# Substitutions in a minibinder against an integrase DNA-binding protein

Our target is an integrase DNA-binding domain-containing protein from Enterobacterales, possibly just one domain of it.

Target sequence: MALSDTAVRRAKATGKSYTLPDDTGLSLAVAPKGGKSWHFRYYWCGKQKRMSLGQYPEMTLREARQARDQASALLAQGSIRAEFPQRGLLFGAAI

Starting binder: DDDDEEDELGGLSAEEQIEHFMLRYLVQKPVMEEALSGKGSVDVSKLERRIKFFERFANNFARRHGENEDAKAVIKIARKSVKKNEKKIKKLKQ

Co-folded model of the target and the binder:
Amino acid sequence: MALSDTAVRRAKATGKSYTLPDDTGLSLAVAPKGGKSWHFRYYWCGKQKRMSLGQYPEMTLREARQARDQASALLAQGSIRAEFPQRGLLFGAAI
Amino acid sequence: DDDDEEDELGGLSAEEQIEHFMLRYLVQKPVMEEALSGKGSVDVSKLERRIKFFERFANNFARRHGENEDAKAVIKIARKSVKKNEKKIKKLKQ
Repeated sequence: MALSDTAVRRAKATGKSYTLPDDTGLSLAVAPKGGKSWHFRYYWCGKQKRMSLGQYPEMTLREARQARDQASALLAQGSIRAEFPQRGLLFGAAI
Repeated sequence: DDDDEEDELGGLSAEEQIEHFMLRYLVQKPVMEEALSGKGSVDVSKLERRIKFFERFANNFARRHGENEDAKAVIKIARKSVKKNEKKIKKLKQ
């Protein structure tokens, strides 16, 4: 189920877009010509959304998992959708 | 990359898009800071490309929401972070 560094490195262009899933909403998206991007799937305002975290090899598998974990933690806090944090409480905490 | 951002923003109000951008900033910030703090394996070209990737997202956000007063504050902080990281890269090059 989870990716390995070898699987990420060896993923090849196929002429079609495809994804290789990791765990917990993270996936490697492989473009038709072989470009590789890290995608994180999550729910926002009741809708399923997808965020591009970065590109491979600039962002490694380990770093992509770190970004996924950070995003998951922020979403689990619920602070972005809560009545008060929507005015930038999360923004203030980051400063 | 721009088409992917359209998918991310579908169905969100302007306020929700601003909060979504804040989420993206907060997610990438610690990953970039950790990468910049590394000594033995720092790849400067890789880090420069990551900064440019995030800068592109910030510029696209600014193009969409640059007149919104709440967005202006977030854009300023994001661009300040980009400049800080660029200075760190410059020091690593010596």

Every structure and effect we discuss is predicted, and none rests on a binding measurement.

## P30R

We begin in the binder's second helix, where P30 rests against target Q70. With arginine here, the candidate ranks about the same, so we keep the starting design as our baseline. The arginine reaches target L74, but the binder moves and its D7 loses a salt bridge to target R50. Gains and losses may simply cancel.

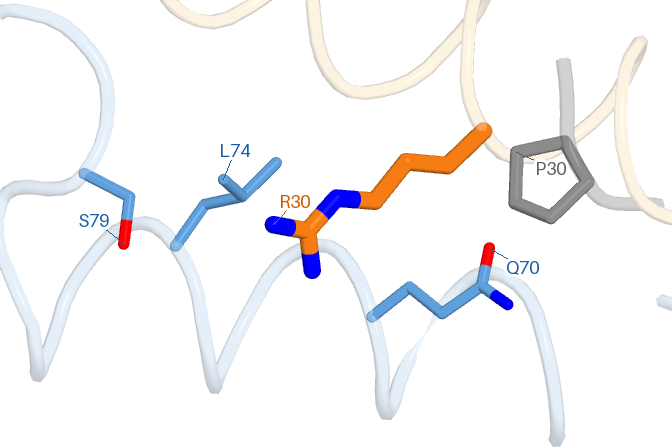
P30R beside target Q70, L74 and S79, with the old side chain gray, the new one orange and target residues blue. In every panel, a dashed line is a polar contact in that particular model; the text counts only contacts that most of the models share.

## F53H

Now to the third helix, where binder F53 lies against target G54 and Q55. Histidine is predicted to strengthen binding greatly, and F53H enters the baseline. The new ring keeps the Q55 contact, and binder H20 gains one with target M51, although salt bridges to target R50 disappear. A smaller, more polar ring plausibly suits this polar patch of strand.

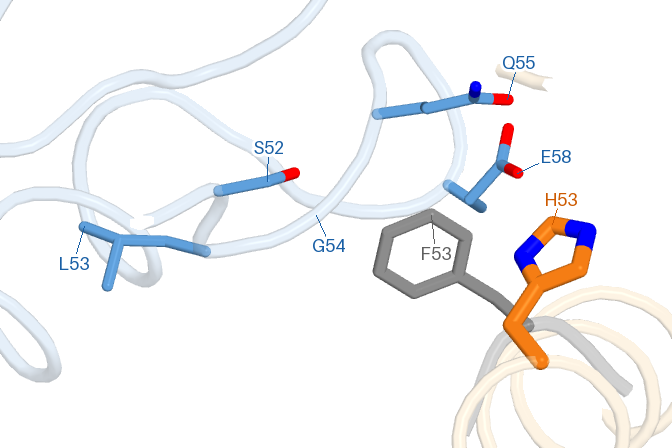
F53H with target S52, L53, G54, Q55 and E58.

## E15D, L23V, L26K and I77V

Binder L23 sits among target Y42, M51, L74, L75 and I80. Binder L26 touches target L74 and hydrogen-bonds through its backbone to Q70, while the binder's E15 and I77 have no lasting partners. This candidate ranks worse, and we set it aside. In the altered pose, V23 reaches only target W44 and I80. Valine may underfill that hydrophobic pocket, though we cannot separate the four substitutions.

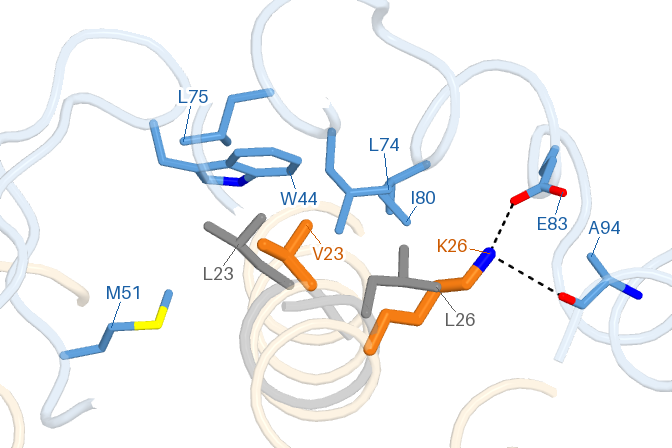
L23V and L26K near target W44, M51, L74, L75 and I80.

## L26Q

Take binder L26 alone, with its contacts to target L74 and Q70, and make it glutamine. The candidate outperforms the baseline in silico and replaces it. Yet Q26 only grazes those same residues, so the contacts do not explain the gain.

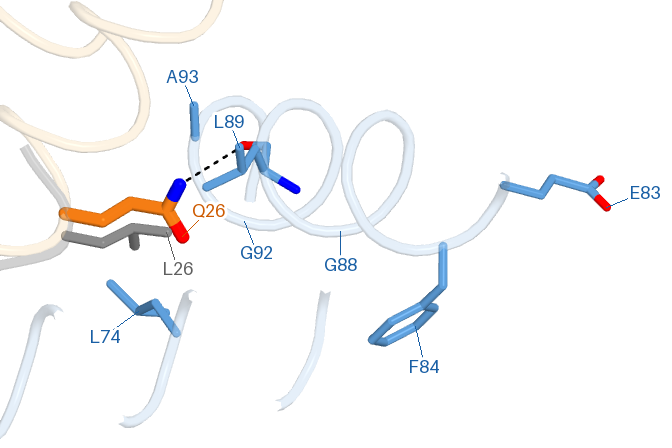
L26Q with target L74, E83, F84 and L89.

## E16L

Binder E16 forms a salt bridge with target K47, and here it becomes leucine. The substitution is predicted to weaken binding and is dropped. Leucine touches target C45 and makes a backbone hydrogen bond to W44, while the binder resettles. The likely cost is the charge pair, which a hydrocarbon side chain cannot supply.

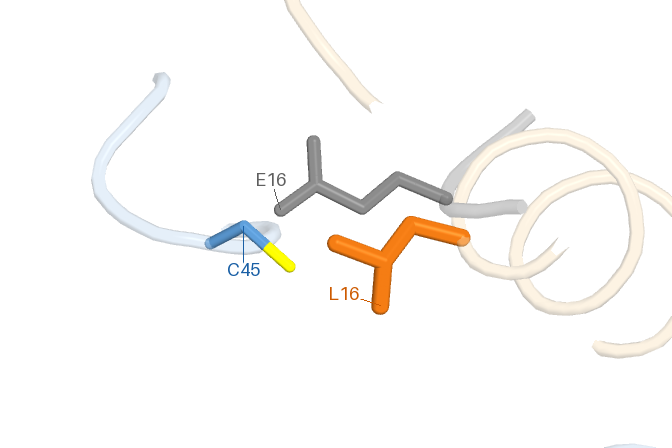
E16L near target C45, with the old binder laid onto the new pose.

## V31M

Binder V31 nestles against target Q66 and A67. What happens with the longer methionine? It ranks far worse, so valine stays. M31 touches target E63 and A67, while the binder loses contacts from D4 to target R50 and from K46 to target P57. The extra length may be awkward in this particular background, but the contacts hardly account for so large a drop.

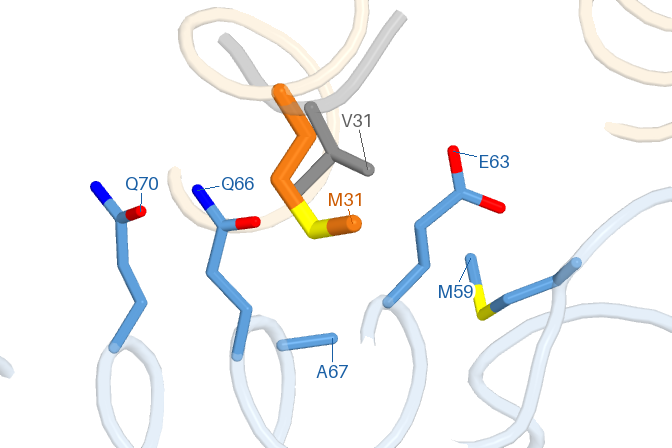
V31M among target M59, E63, Q66, A67 and Q70.

## R49G

In the third helix, binder R49 lies along target E58 and forms a salt bridge with it. Glycine here underperforms by a wide margin in silico, and we retain arginine. G49 makes no lasting contact. Glycine also favors a flexible backbone, so the helix itself probably suffers as well.

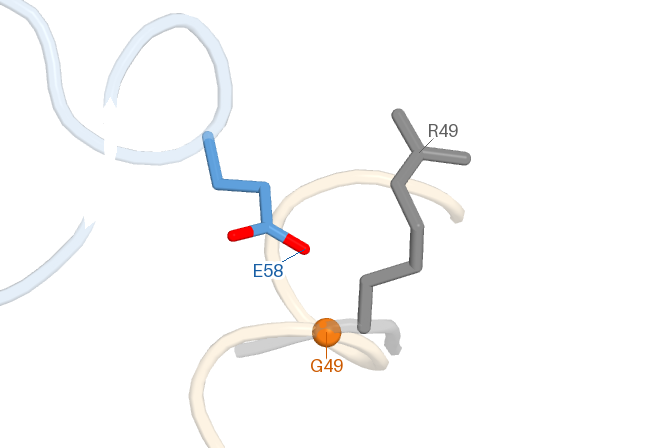
R49G opposite target E58.

## E16I, E19I and M22F

This candidate changes binder E16, paired with target K47; E19, which brushes target W44; and M22, against target L89 and L90. It ranks far worse and is discarded. The binder repositions, with both isoleucines on target W44 and the phenylalanine on F84. As with E16L, a salt bridge gives way to hydrophobic contact, which may be part of the cost.

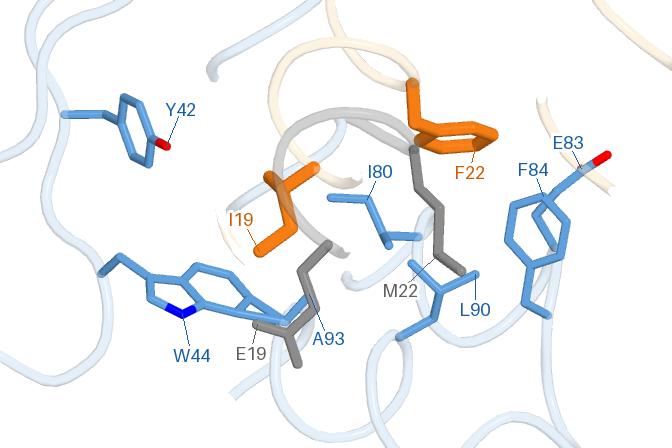
M22F and E19I near target Y42, W44, I80, F84 and L90.

## E34K, K46A, R49K and A73I

Binder E34 hydrogen-bonds to target Q66, K46 touches target P57 and E58, and R49 pairs with that same E58. Binder A73, in the fourth helix, has no regular partner. Together the substitutions are predicted to strengthen binding, and all four go forward.

I73 now reaches target P85, and binder Q26 hydrogen-bonds to the backbone of target A82. A46 still meets target E58, but the new K49 only skims it, and K34 sits near the like charge of target R62. Perhaps engaging the loop outweighs those drawbacks; we cannot credit any one substitution.

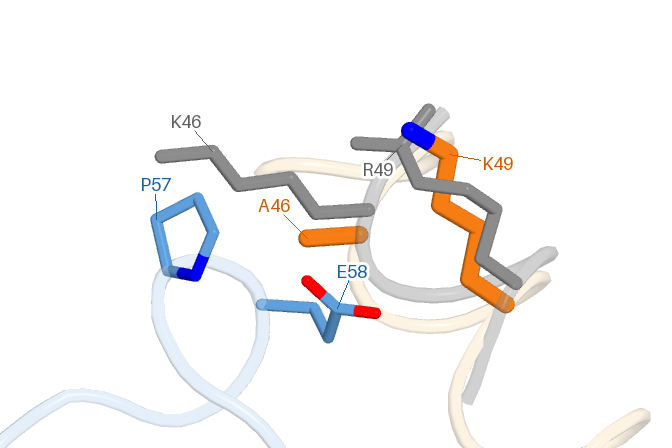
K46A and R49K beside target P57 and E58.

## E8Q, M22R and V27G

Binder E8 touches target M51 and hydrogen-bonds to the S52 backbone. Binder M22 now lies against target R81, F84 and F91, and V27 against target A67, Q70 and A71. The candidate ranks far worse, leaving the baseline intact. No reliable pose emerges, so we can only reason from chemistry: glycine strips a side chain from the helix's binding face, and arginine could repel target R81.

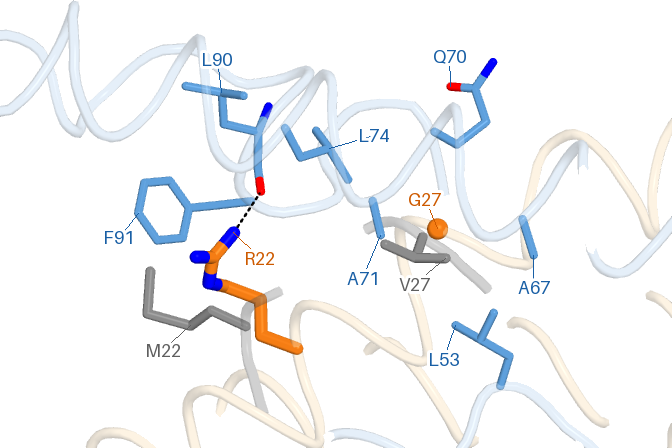
V27G and M22R with target A67, Q70, A71, L90 and F91.

## E15M, R24D and V31H

Binder E15 grazes target R81, R24 lies over target M51 and hydrogen-bonds to the S52 backbone, and V31 meets target Q66 and A67. This combination is predicted to weaken binding sharply and is not kept. Its placement is too uncertain to read contacts from. One suspect is aspartate, which has neither arginine's reach nor its hydrogen-bond donors.

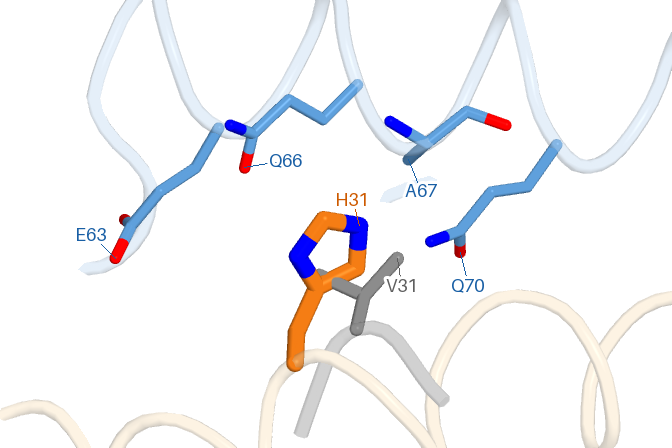
V31H with target E63, Q66, A67 and Q70.

## K49G

Binder K49 makes only glancing contact with target E58. Does replacing it with glycine matter? The candidate ranks far worse, and lysine remains. G49 has no partner, binder L23 loses target L75, and binder Q26 loses its hydrogen bonds to target Q70 and A82. With so little direct contact at stake, we may suspect that glycine destabilizes the helix.

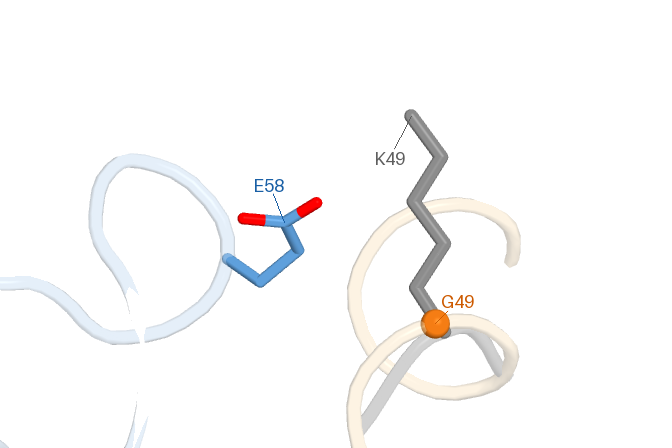
K49G opposite target E58.

## P30R, V31M and F57Q

Here binder P30, on target Q70, and V31, on target Q66 and A67, change along with F57, which has no persistent target contact. The trio outperforms the baseline in silico, and we adopt it. R30 spans target Q70 and L74, M31 covers target E63, Q66 and A67, and Q57 brushes target S52.

Recall that P30R alone made little difference and V31M alone ranked far worse. Removing proline may let the helix accommodate methionine, but F57Q and the intervening baseline changes could matter too. A substitution's effect depends on its background.

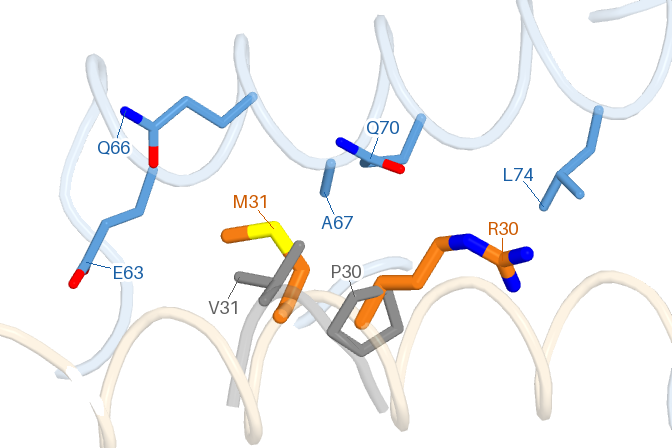
V31M and P30R along target E63, Q66, A67, Q70 and L74.

## E15Q, R24K and M31F

Binder E15 now pairs with target R81 and touches F91. Binder R24 holds target M51 and the S52 backbone, and M31 covers target E63, Q66 and A67. This candidate underperforms severely in silico and goes no further, yielding no trustworthy pose. The lost negative charge, lysine's poorer hydrogen bonding and a bulky, rigid ring are all possible causes.

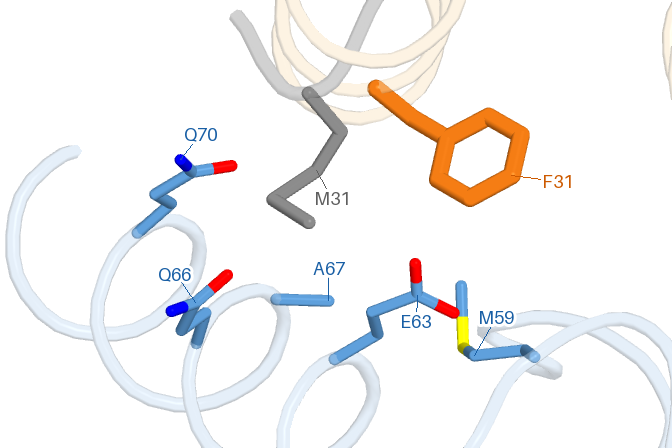
M31F with target M59, E63, Q66, A67 and Q70.

## E15Q, M22Y, Q26L and I51V

Again we change binder E15, the partner of target R81. Binder M22 touches target R81 and F84, Q26 touches target L74 and hydrogen-bonds to the S79 and I80 backbones, and binder I51 makes no sustained contact. The result ranks far worse, so the baseline stands.

Q15 and Y22 find hydrogen bonds to the target backbone at L90 and E83, and L26 meets target L74, I80 and E83. However, binder E15 and E19 no longer supply salt bridges to R81, and leucine cannot reproduce glutamine's hydrogen bonds. Those losses probably outweigh the gains.

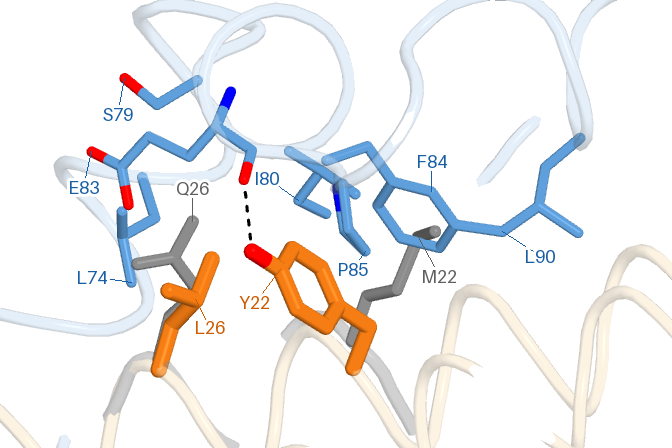
M22Y and Q26L near target L74, S79, I80, E83 and F84.

## L12M, M22S, K49M and Q57M

Binder L12 touches target K49, and M22 touches target R81 and F84. The binder's own K49 meets target E58, while its Q57 skims target S52. These substitutions are predicted to weaken binding, and we leave them behind. M12 and M49 keep their partners, but S22 and M57 have none. Serine's short reach toward the target loop is a plausible contributor.

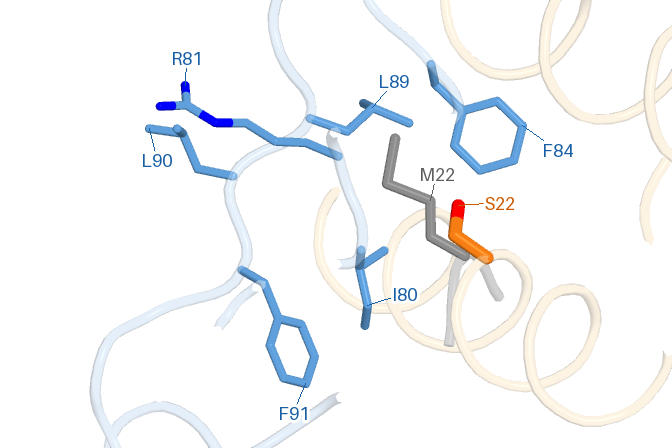
M22S with target I80, R81, F84, L89, L90 and F91.

## E8D

Binder E8, in a loop, now only brushes target R50. Aspartate keeps the charge and shortens the side chain by a carbon. It ranks worse, and glutamate stays. D8 actually settles against target R50, while binder K29 loses contact with target E83. These small changes offer no clear explanation.

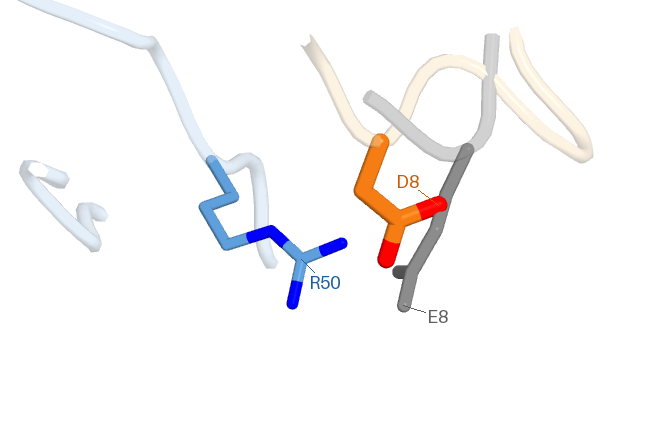
E8D beside target R50.

## D3Y, E6Y and R30E

Binder D3 and E6, in the first helix, lack stable partners, whereas R30 lies across target Q70 and L74. The candidate underperforms heavily in silico and is set aside. Neither tyrosine engages, and E30 scarcely reaches the arginine's former partners. The binder also moves, and its E19 loses its bonds to target W44 and R81. The shorter, oppositely charged residue at 30 may be responsible, but it is not tested alone.

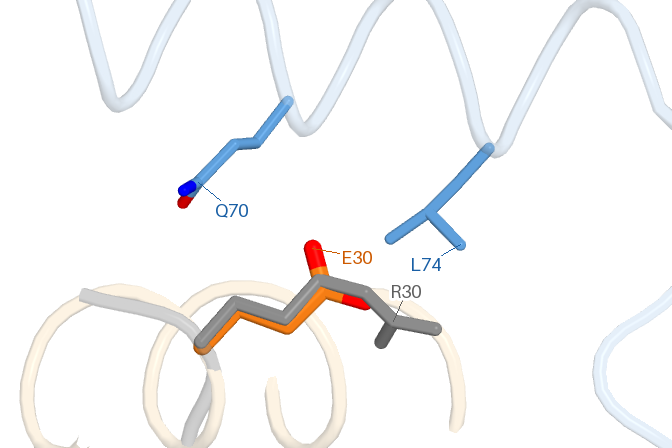
R30E beside target Q70 and L74.

## D3Q, H20F and Q57M

Binder H20 hydrogen-bonds to target Y42 and touches M51. Binder D3 has no regular contact, and Q57 grazes target S52. This set is predicted to weaken binding greatly and is not adopted. F20 keeps target M51 but loses Y42, while Q3 and M57 stay unengaged. Phenylalanine lacks histidine's ring nitrogens, so the missing hydrogen bond is a likely factor.

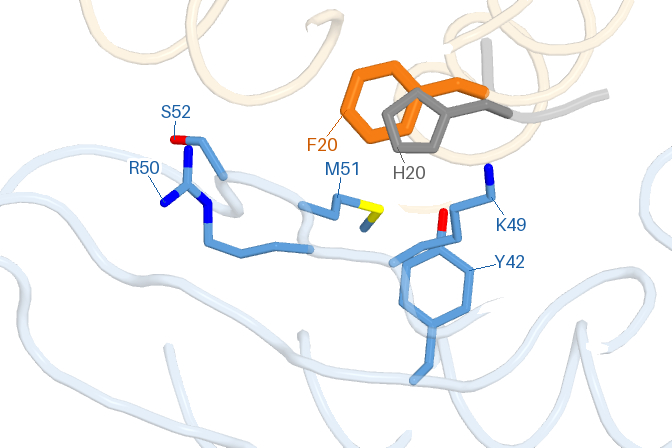
H20F with target Y42, K49, R50, M51 and S52.

## F53H, L26Q, E34K, K46A, R49K, A73I, P30R, V31M and F57Q together

Our best design carries these nine substitutions. It ranks far better than the start, and its interface is predicted with confidence.

Final binder: DDDDEEDELGGLSAEEQIEHFMLRYQVQKRMMEKALSGKGSVDVSALEKRIKHFERQANNFARRHGENEDAKIVIKIARKSVKKNEKKIKKLKQ

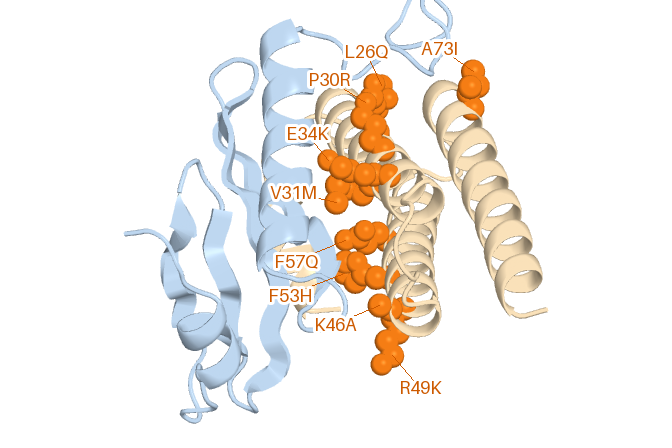
The whole final complex, with the target pale blue, the binder pale orange and side chains that differ from the start as orange spheres.

So what does this target want? The predictions favor a second helix with a hydrophobic center: binder L23 in the pocket around target M51, L74, L75 and I80, V27 against target A67 and A71, and M22 against target F84.

Around that center, they favor specific polar partners. Binder E15 and E19 pair with target R81, and E16 with target K47. Binder H20 hydrogen-bonds to target Y42, while R24 and Q26 bond to the target backbone. Farther along, binder R30 and M31 lay long, flexible side chains on the target helix, though they are favored only in combination with other changes.

In the third helix, histidine over phenylalanine at 53 gives the clearest single predicted gain. Binder position 49 suits lysine or arginine beside target E58, and binder R50 pairs with target E63. The fourth helix adds hydrophobic I73, V74 and I77 against the target loop around F84 and P85.

The predictions argue most directly against glycine at binder position 49, leucine at 16 and aspartate at 8. Less certainly, because the substitutions come in groups, they disfavor shrinking 22, 23 or 27, reversing the charge at 24 or 30, placing rings at 31, and trading the polar partners for extra hydrophobic contact.